The target is a DUF1488 family protein from Rhodospirillales.

Target sequence: MPHQKVTAVLLRFLGEAGIYFPDRDAIRFTALSGGDALDCFVTRSALEVIGCSQSDRPAALIARFQQNRALIELAATVKYQRSPAGSVIALEAGDLQDLSQDLTRRLTPSRPGKTFDMEG

Starting minibinder sequence: GIPGLMRRIEKLLERLEDADPEEARRLFPEIDELLEQLAAALDAARRRLAALEAAAGDPNSPEIRRFRQFVRDSVIREYIFELILKEQKKHFQ

Predicted starting complex, target first:
Amino acid sequence: MPHQKVTAVLLRFLGEAGIYFPDRDAIRFTALSGGDALDCFVTRSALEVIGCSQSDRPAALIARFQQNRALIELAATVKYQRSPAGSVIALEAGDLQDLSQDLTRRLTPSRPGKTFDMEG
Amino acid sequence: GIPGLMRRIEKLLERLEDADPEEARRLFPEIDELLEQLAAALDAARRRLAALEAAAGDPNSPEIRRFRQFVRDSVIREYIFELILKEQKKHFQ
């Protein structure tokens, strides 16, 4: 078998301010998979999972996106790995809800012995 | 510390993208070891954050909020590294 490009690539994100796309009611941002650009969108409904209201103006959506960029980028990475390359990555509310549950577990300290040592 | 460990892991994952199977076999245990060190450092950081929050008069002071965000972002980055490494290991299986 010839050596093949690894499918699980570290996505890079440009870090630019997101752009509101009225047609999708979403914030657009760009990921790079190797040298290839991928269009990513996070919808208003997805941003509502992390605190936006359904009546927020585009500037408020962009601010919320920027405040939560790491989480949204993780969601894009997870979704990309489930759906092979060559398509748009569109993040929906369920994508952020599932990930938030996983992150809550990961944010909880995991070392009971150290946590329960009352002598300090 | 944590940023240094993350930079080292990122560099090794970038090398892994173009690695042949022999180099990949050498890189996997090295990345695994760094991830273990990162997990331990993050666990300590989570405990430090919890202690600061419990002892603080205002657990949402700008300083505590900044550290909380750092811990959260670092845990997110660790999760990304784990996902990528898992997929890379499947590729060479």
């Amino acid at each position: 078998m010839p050596h093949q490009k690894v499918t699980a690539v570290l996505l890079r994100f440009l870090g630019e301010a997101g752009i509101y796309f009225p047609d999708r009611d979403a914030i657009r941002f760009t990921a790079l998979s190797g040298g290839d650009a991928l269009d990513c969108f996070v919808t208003r409904s997805a941003l509502e999972v992390i605190g936006c209201s359904q009546s927020d103006r585009p500037a408020a959506l962009i601010a919320r996106f920027q405040q939560n960029r790491a989480l949204i980028e993780l969601a894009a990475t997870v979704k990309y790995q489930r759906s092979p390359a060559g398509s748009v990555i569109a993040l929906e509310a369920g994508d952020l809800q599932d990930l938030s549950q996983d992150l809550t577990r990961r944010l909880t300290p995991s070392r009971p012995g150290k946590t329960f040592d009352m002598e300090g | 510390g944590i940023p240094g460990l993350m930079r080292r892991i990122e560099k090794l994952l970038e090398r892994l993208e173009d690695a042949d199977p022999e180099e990949a076999r050498r890189l996997f245990p090295e990345i695994d070891e760094l991830l273990e060190q990162l997990a331990a450092a993050l666990d300590a950081a989570r405990r430090r954050l919890a202690a600061l929050e419990a002892a603080a008069g205002d657990p949402n002071s700008p300083e505590i909020r900044r550290f909380r965000q750092f811990v959260r972002d670092s845990v997110i980055r660790e999760y990304i590294f784990e996902l990528i490494l898992k997929e890379q290991k499947k590729h060479f299986q």

All structures and binding effects described here are computed predictions, not measurements.

The first variant carries Glu82Trp, replacing a binder glutamate that forms a salt bridge with target Arg106. The substitution is predicted to impair binding relative to the starting design, which remains the template (the best design so far). No reliable binding mode emerges, plausibly because a bulky, neutral indole cannot supply the charge that complements arginine.

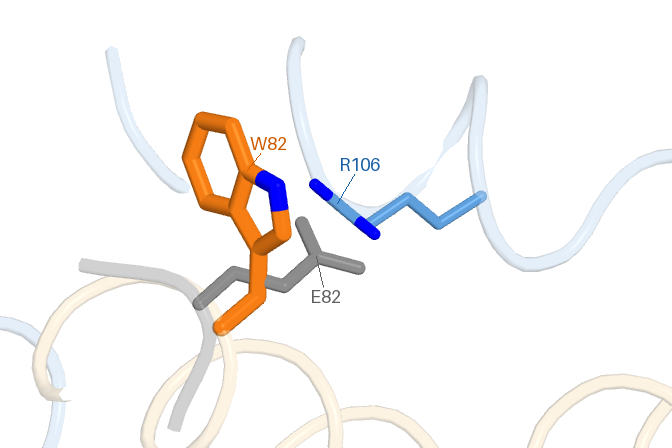
Glu82Trp is shown with target Arg106, with the old side chain in gray, the new one in orange and target residues in blue. Only one of the repeated predictions is pictured each time, with dashes for its possible hydrogen bonds; the description keeps to bonds found in a majority of the models.

Glu17Leu/Asp20Ala/Leu83Ala/Phe92Val alters four binder positions. Glu17 grazes target Val9 and Leu10, Leu83 grazes target Leu74, Val78 and Gln81, and the other two make no consistent contact. As a result of these substitutions, predicted affinity is lost. The variant's placement is uncertain, and the effect cannot be assigned to any one change.

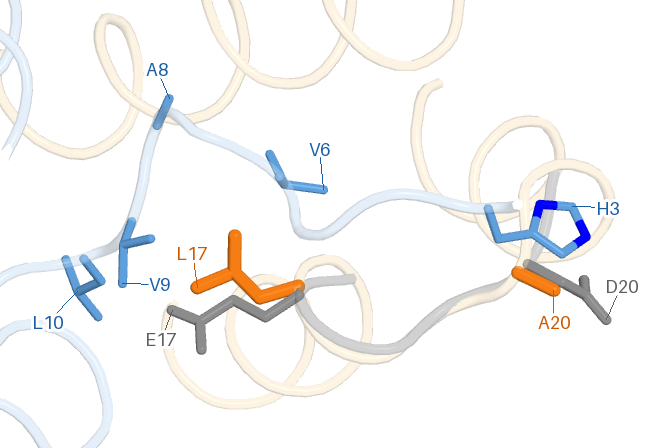
Glu17Leu and Asp20Ala are shown near target Ala8, Val9 and Leu10, with the variant superposed on the template's pose.

Glu17Met changes only the helix 1 glutamate at the edge of target Val9 and Leu10. Predicted binding is down against the template. The model finds no dependable pose, and the faint original contacts do not explain the loss.

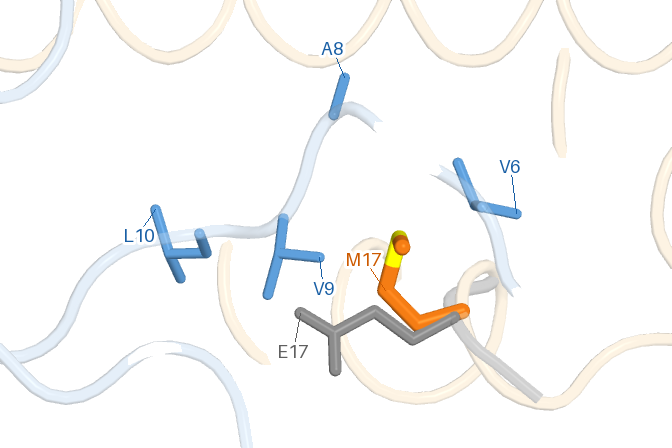
Glu17Met is shown near target Val6, Ala8, Val9 and Leu10, with the variant superposed on the template's pose.

Leu83Val shortens the helix 3 side chain that skims target Leu74, Val78 and Gln81. It is predicted to improve binding, and the variant becomes the template. Val83 rests against target Val78, while binder Ile84 and Glu87 gain contact with target Gln81. The compact, branched side chain may let the helix settle closer.

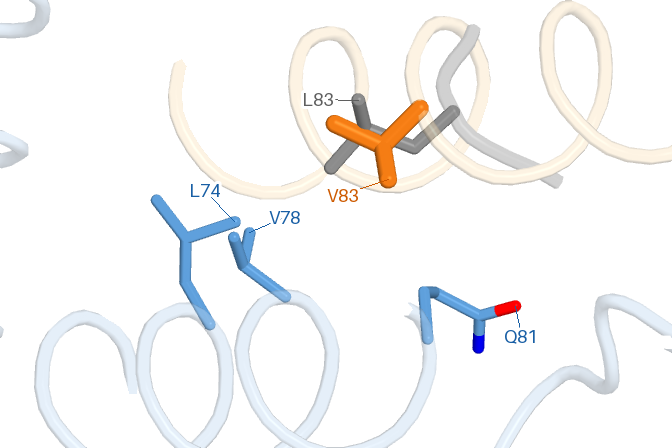
Leu83Val is shown with target Leu74, Val78 and Gln81.

In Arg47Leu/Asp73Asn/Tyr79Ala/Glu87Asp, the most engaged binder residue replaced is Tyr79, which lies against target Leu74, Leu99, Asp102 and Arg106 and hydrogen-bonds to Asp102. Glu87 contacts target Gln81, while Arg47 and Asp73 only brush target Asp117 and Ala70, respectively. Together, the substitutions lower predicted affinity. No well-defined complex results. Removal of the aromatic ring is a plausible cause, but it is not tested alone.

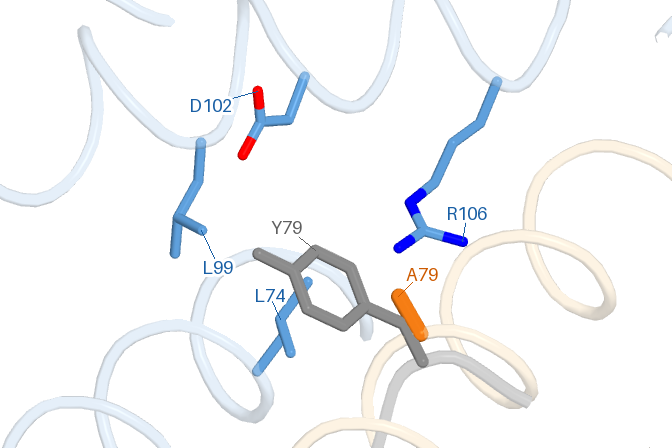
Tyr79Ala is shown with target Leu74, Leu99, Asp102 and Arg106.

Arg77Ile replaces a helix 3 arginine in marginal contact with target Leu10. Computed binding falls below that of the template. The binder's position becomes uncertain, which the loss of so minor a contact does not account for.

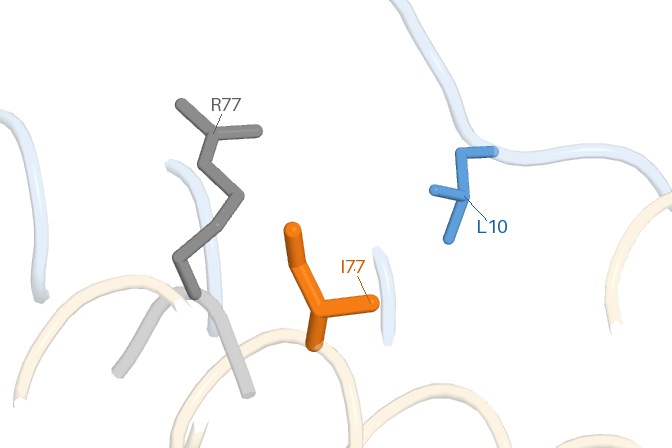
Arg77Ile is shown with target Leu10.

Arg72Pro alters a helix 3 residue that lies against target Leu103 and Leu107. It is expected to impair binding severely, and no reliable pose is obtained. Proline lacks both arginine's reach and the backbone NH needed for helical hydrogen bonding, so it may remove contacts and distort the helix at once.

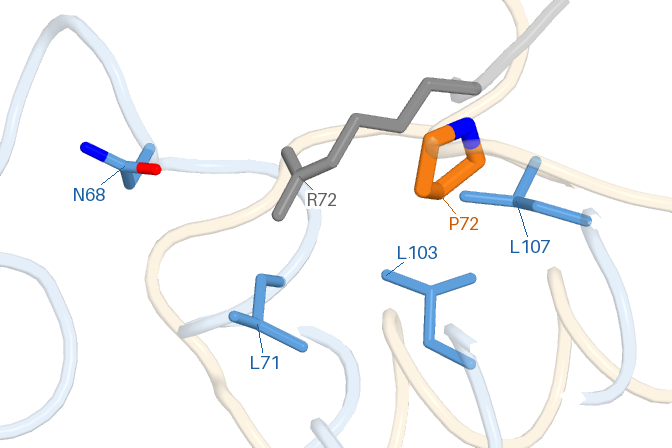
Arg72Pro is shown with target Asn68, Leu71, Leu103 and Leu107, with the variant superposed on the template's pose.

Tyr79Trp enlarges the binder ring that contacts target Leu74, Leu99, Asp102 and Arg106 and donates a hydrogen bond to Asp102. As a result, predicted affinity rises sharply, and this variant is the new template. Trp79 loses the hydrogen bond but keeps the packing and also reaches target Leu103. Binder Arg72 gains a hydrogen bond to target Asn68 and binder Glu78 a salt bridge to target Arg106, although binder Ile84 leaves target Gln81. Covering this leucine-rich surface appears to matter more than the tyrosine hydroxyl.

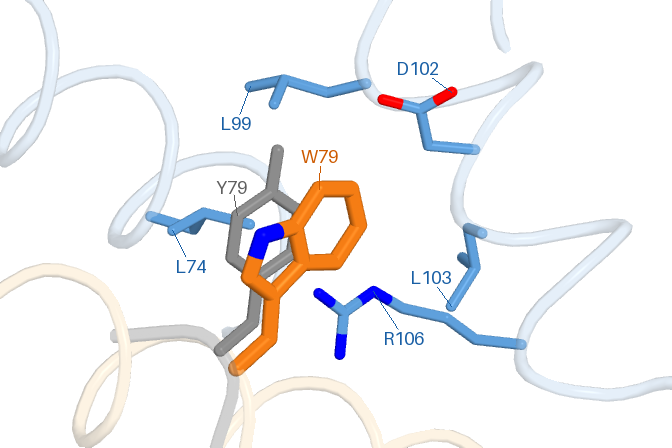
Tyr79Trp is shown with target Leu74, Leu99, Asp102, Leu103 and Arg106.

Glu17Leu, now made alone, replaces a binder glutamate that in this template pairs with target Arg12. Modelled binding is down. Leu17 contacts target Ala8 and Leu10 and binder Asp73 meets target Ala70, but the salt bridge disappears, as does the contact of binder Glu87 with target Gln81. Since methionine also fares worse at position 17, in a template without that bridge, the preference may be for a polar side chain rather than that particular pairing.

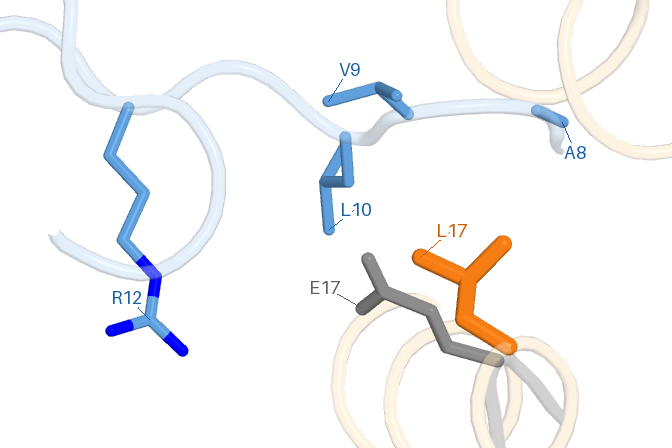
Glu17Leu is shown with target Ala8, Val9, Leu10 and Arg12.

Arg72His replaces the binder arginine that hydrogen-bonds to target Asn68 and lies along target Leu103 and Leu107. It is predicted to weaken binding greatly. His72 retains only Leu107, suggesting that the short ring cannot span the site. Binder Glu17 also loses its bridge to target Arg12, and new peripheral contacts with target Val9, Leu10 and Ser110 evidently do not compensate.

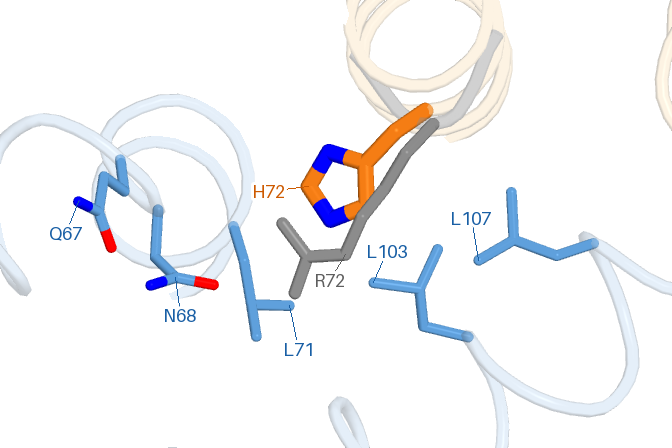
Arg72His is shown with target Gln67, Asn68, Leu71, Leu103 and Leu107.

Gln69Glu/Arg72Ala/Glu78Gln/Glu82Ala changes a polar network on helix 3. Binder Gln69 hydrogen-bonds to the backbone of target Gln67, Arg72 engages target Asn68, Leu103 and Leu107, and both glutamates pair with target Arg106. A large loss of affinity is predicted, with no dependable binding mode. The variant removes hydrogen-bond donors, packing and both charge partners of Arg106, and their contributions cannot be separated.

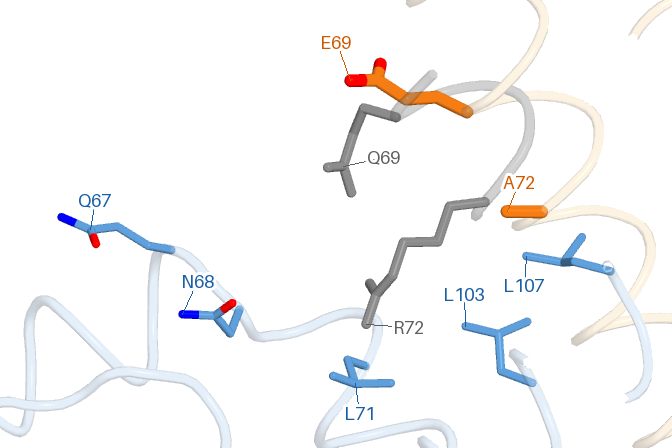
Arg72Ala and Gln69Glu are shown with target Gln67, Asn68, Leu71, Leu103 and Leu107.

Asp43Glu lengthens a helix 2 side chain at the fringe of target Ser110. Predicted binding is up, and the substitution is carried forward. Glu43 itself has no consistent contact in this model, so the gain lacks a direct explanation. Binder Glu10, Asp73 and Ile84 newly meet target Leu10, Ala70 and Thr77, respectively, while binder Glu17 loses its bridge to target Arg12.

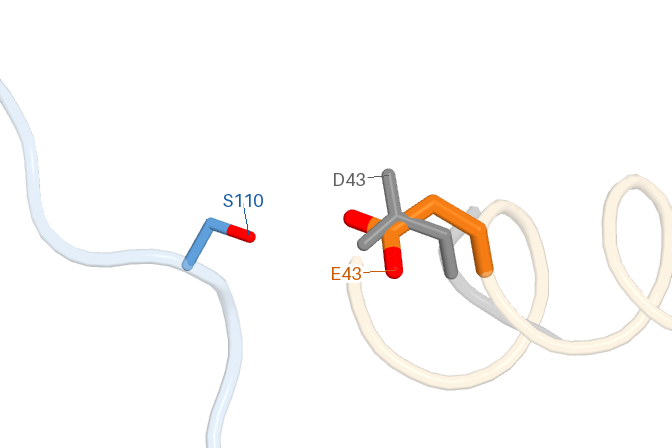
Asp43Glu is shown with target Ser110.

Ile76Phe alters the helix 3 residue seated among target Ala70, Leu71, Leu74 and Leu103. It is expected to impair binding heavily. Phe76 keeps only Ala70 and Leu103, and the binder shifts, gaining contacts with target Ala8 and Val9 but losing its hydrogen bonds to target Gln67 and Asn68. The ring seems poorly shaped for this hydrophobic pocket.

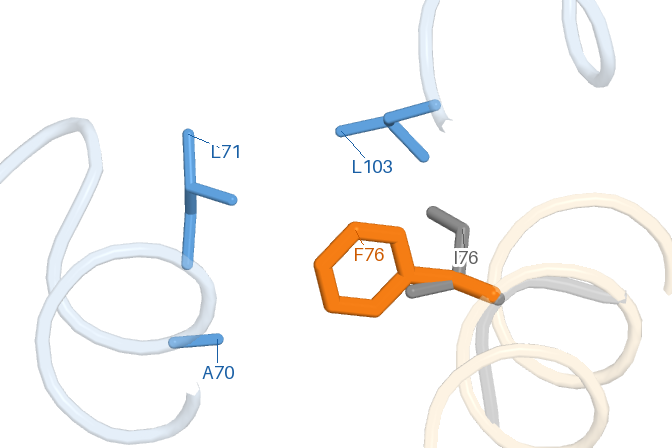
Ile76Phe is shown with target Ala70, Leu71 and Leu103, with the template superposed on the variant's pose.

Arg47His replaces a helix 2 residue with no persistent target contact in the template. Predicted affinity is neither gained nor lost, and the template is kept. His47 lies against target Pro109 and Pro112 and hydrogen-bonds to the backbone of target Ser110. Contacts with this possibly flexible loop appear to add little.

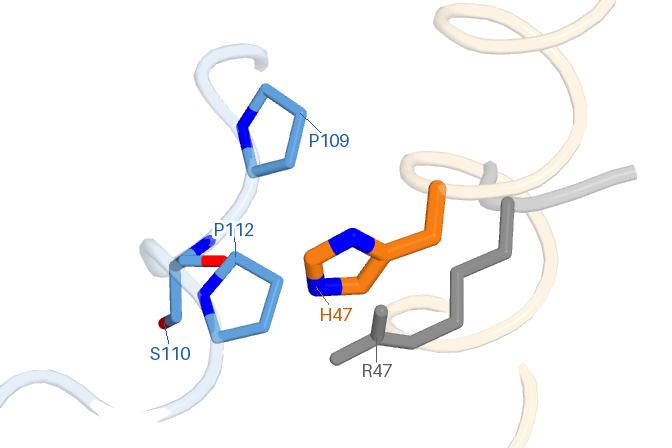
Arg47His is shown with target Pro109, Ser110 and Pro112.

Met6Leu changes a helix 1 residue that does not engage the target. Computed binding is essentially flat, and the template stands. Leu6 likewise stays clear, consistent with a conservative exchange outside the interface. Binder Asp18 newly pairs with target Lys5 and binder His91 meets target Val6, without evident benefit.

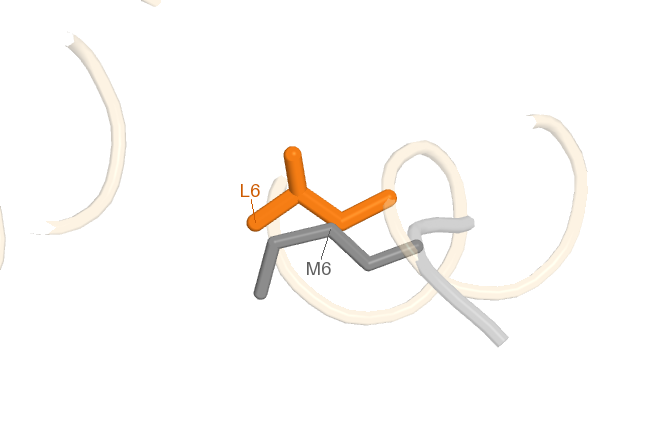
Met6Leu is shown with no target residue close enough to be drawn.

Ile80Phe replaces a helix 3 side chain resting on target Leu74. It is predicted to impair binding. Phe80 keeps that contact and adds target Thr77, but binder Glu10 and Glu17 lose interactions with target Val9 and Leu10. The rigid ring may crowd this loop away from helix 1.

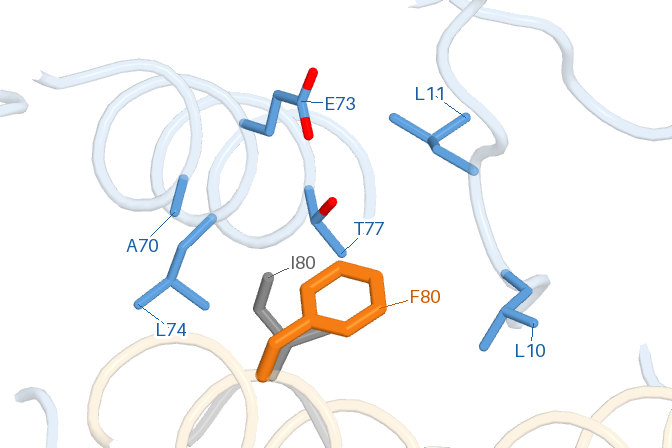
Ile80Phe is shown with target Leu10, Leu11, Ala70, Glu73, Leu74 and Thr77.

Glu14Leu removes a helix 1 glutamate that forms a salt bridge with target Arg12. Predicted affinity is about unchanged, and the substitution is not adopted. Leu14 lies against target Leu10, binder His91 gains target Val6, and binder Gln88 leaves target Ala8. Hydrophobic contact may roughly offset the lost charge pair.

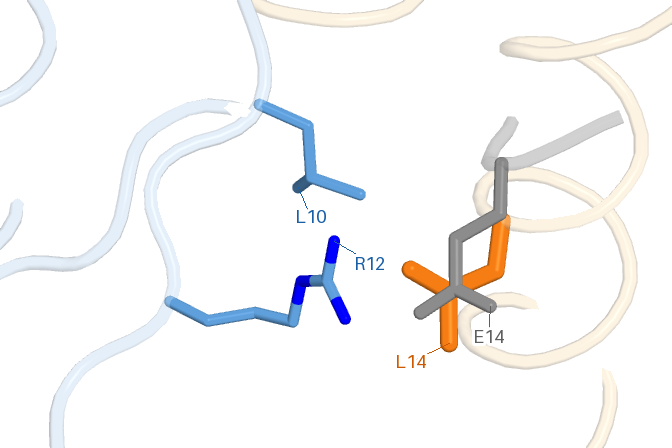
Glu14Leu is shown with target Leu10 and Arg12.

Ile76Leu puts an isomer in place of the binder isoleucine that contacts target Ala70, Leu71, Leu74 and Leu103. Modelled binding is far below the template's. Leu76 misses Leu74, as phenylalanine does. Binder Gln69 loses its hydrogen bond to target Gln67, binder Arg72 leaves target Leu103, and helix 1 contacts rearrange. The pocket appears to select isoleucine's branching, not hydrophobicity alone.

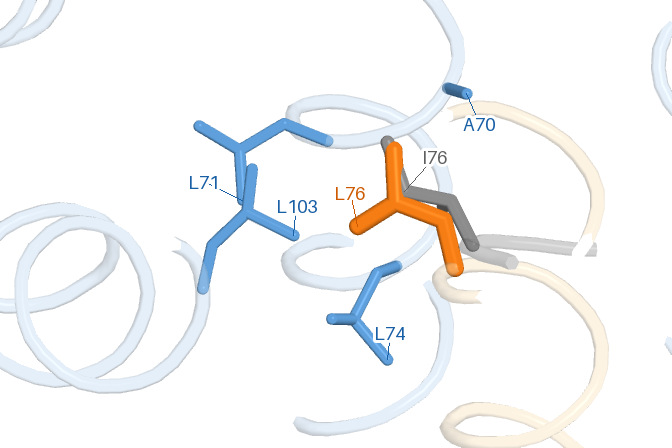
Ile76Leu is shown with target Ala70, Leu71, Leu74 and Leu103.

Met6Leu/Leu16Ala/Arg72Lys/Ile80Lys changes two binder residues away from the interface, along with Arg72, which engages target Asn68, Leu103 and Leu107, and Ile80, which rests on target Leu74. The combination is predicted to improve binding and becomes the template. Both lysines preserve their predecessors' contacts, presumably through long aliphatic stems and, for Lys72, a terminal hydrogen-bond donor. Binder Glu17 gains contact with target Ala8 and a hydrogen bond to the Val9 backbone, while binder Ile84 leaves target Thr77. No single substitution can be credited, though Met6Leu alone is neutral.

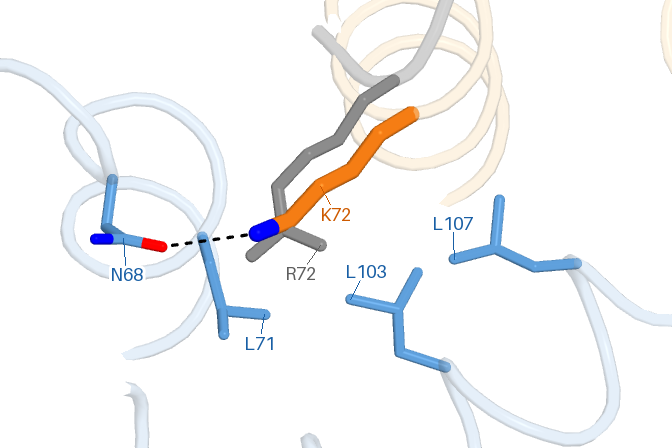
Arg72Lys is shown with target Asn68, Leu71, Leu103 and Leu107.

This variant is the best overall, with a confidently modelled interface and much stronger predicted binding than the starting design. It carries Met6Leu/Leu16Ala/Asp43Glu/Arg72Lys/Tyr79Trp/Ile80Lys/Leu83Val.

Final sequence: GIPGLLRRIEKLLERAEDADPEEARRLFPEIDELLEQLAAALEAARRRLAALEAAAGDPNSPEIRRFRQFVKDSVIREWKFEVILKEQKKHFQ

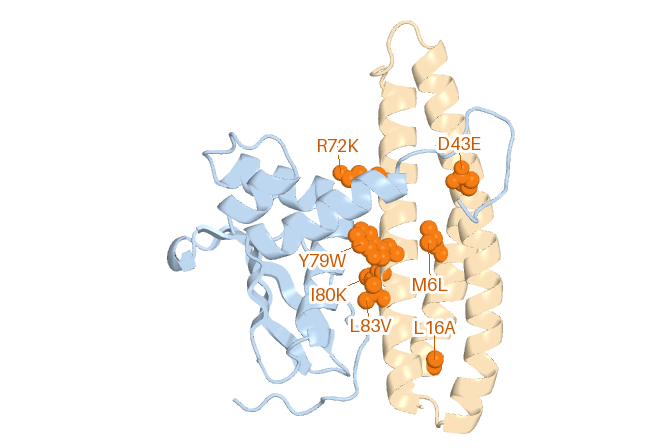
The final complex is shown with the target in pale blue, the binder in pale orange and side chains that differ from the start as orange spheres.

The predictions favor a binder whose helix 3 fits closely over target Leu71, Leu74, Leu99, Leu103 and Leu107. At its center, binder position 76 needs isoleucine's shape, and position 79 does best with the broad ring of tryptophan. Position 72 calls for a long, positively charged side chain, arginine or lysine, that lies along the leucines and reaches target Asn68. Valine is preferred to leucine at 83, and position 80 accommodates isoleucine or, in combination, lysine.

Around this core, the models favor acidic binder residues at 78 and 82 facing target Arg106, and retain Gln69 against the target Gln67 backbone. Glutamate is preferred at binder position 17, beside target residues 8 to 10, and at 43, where it hydrogen-bonds to target Ser110 in the final complex. Binder positions 6, 14 and 47 tolerate the single replacements tried. The predictions argue against proline or histidine at 72, leucine or phenylalanine at 76, phenylalanine at 80, and hydrophobic replacements for binder Glu17, Arg77 or Glu82.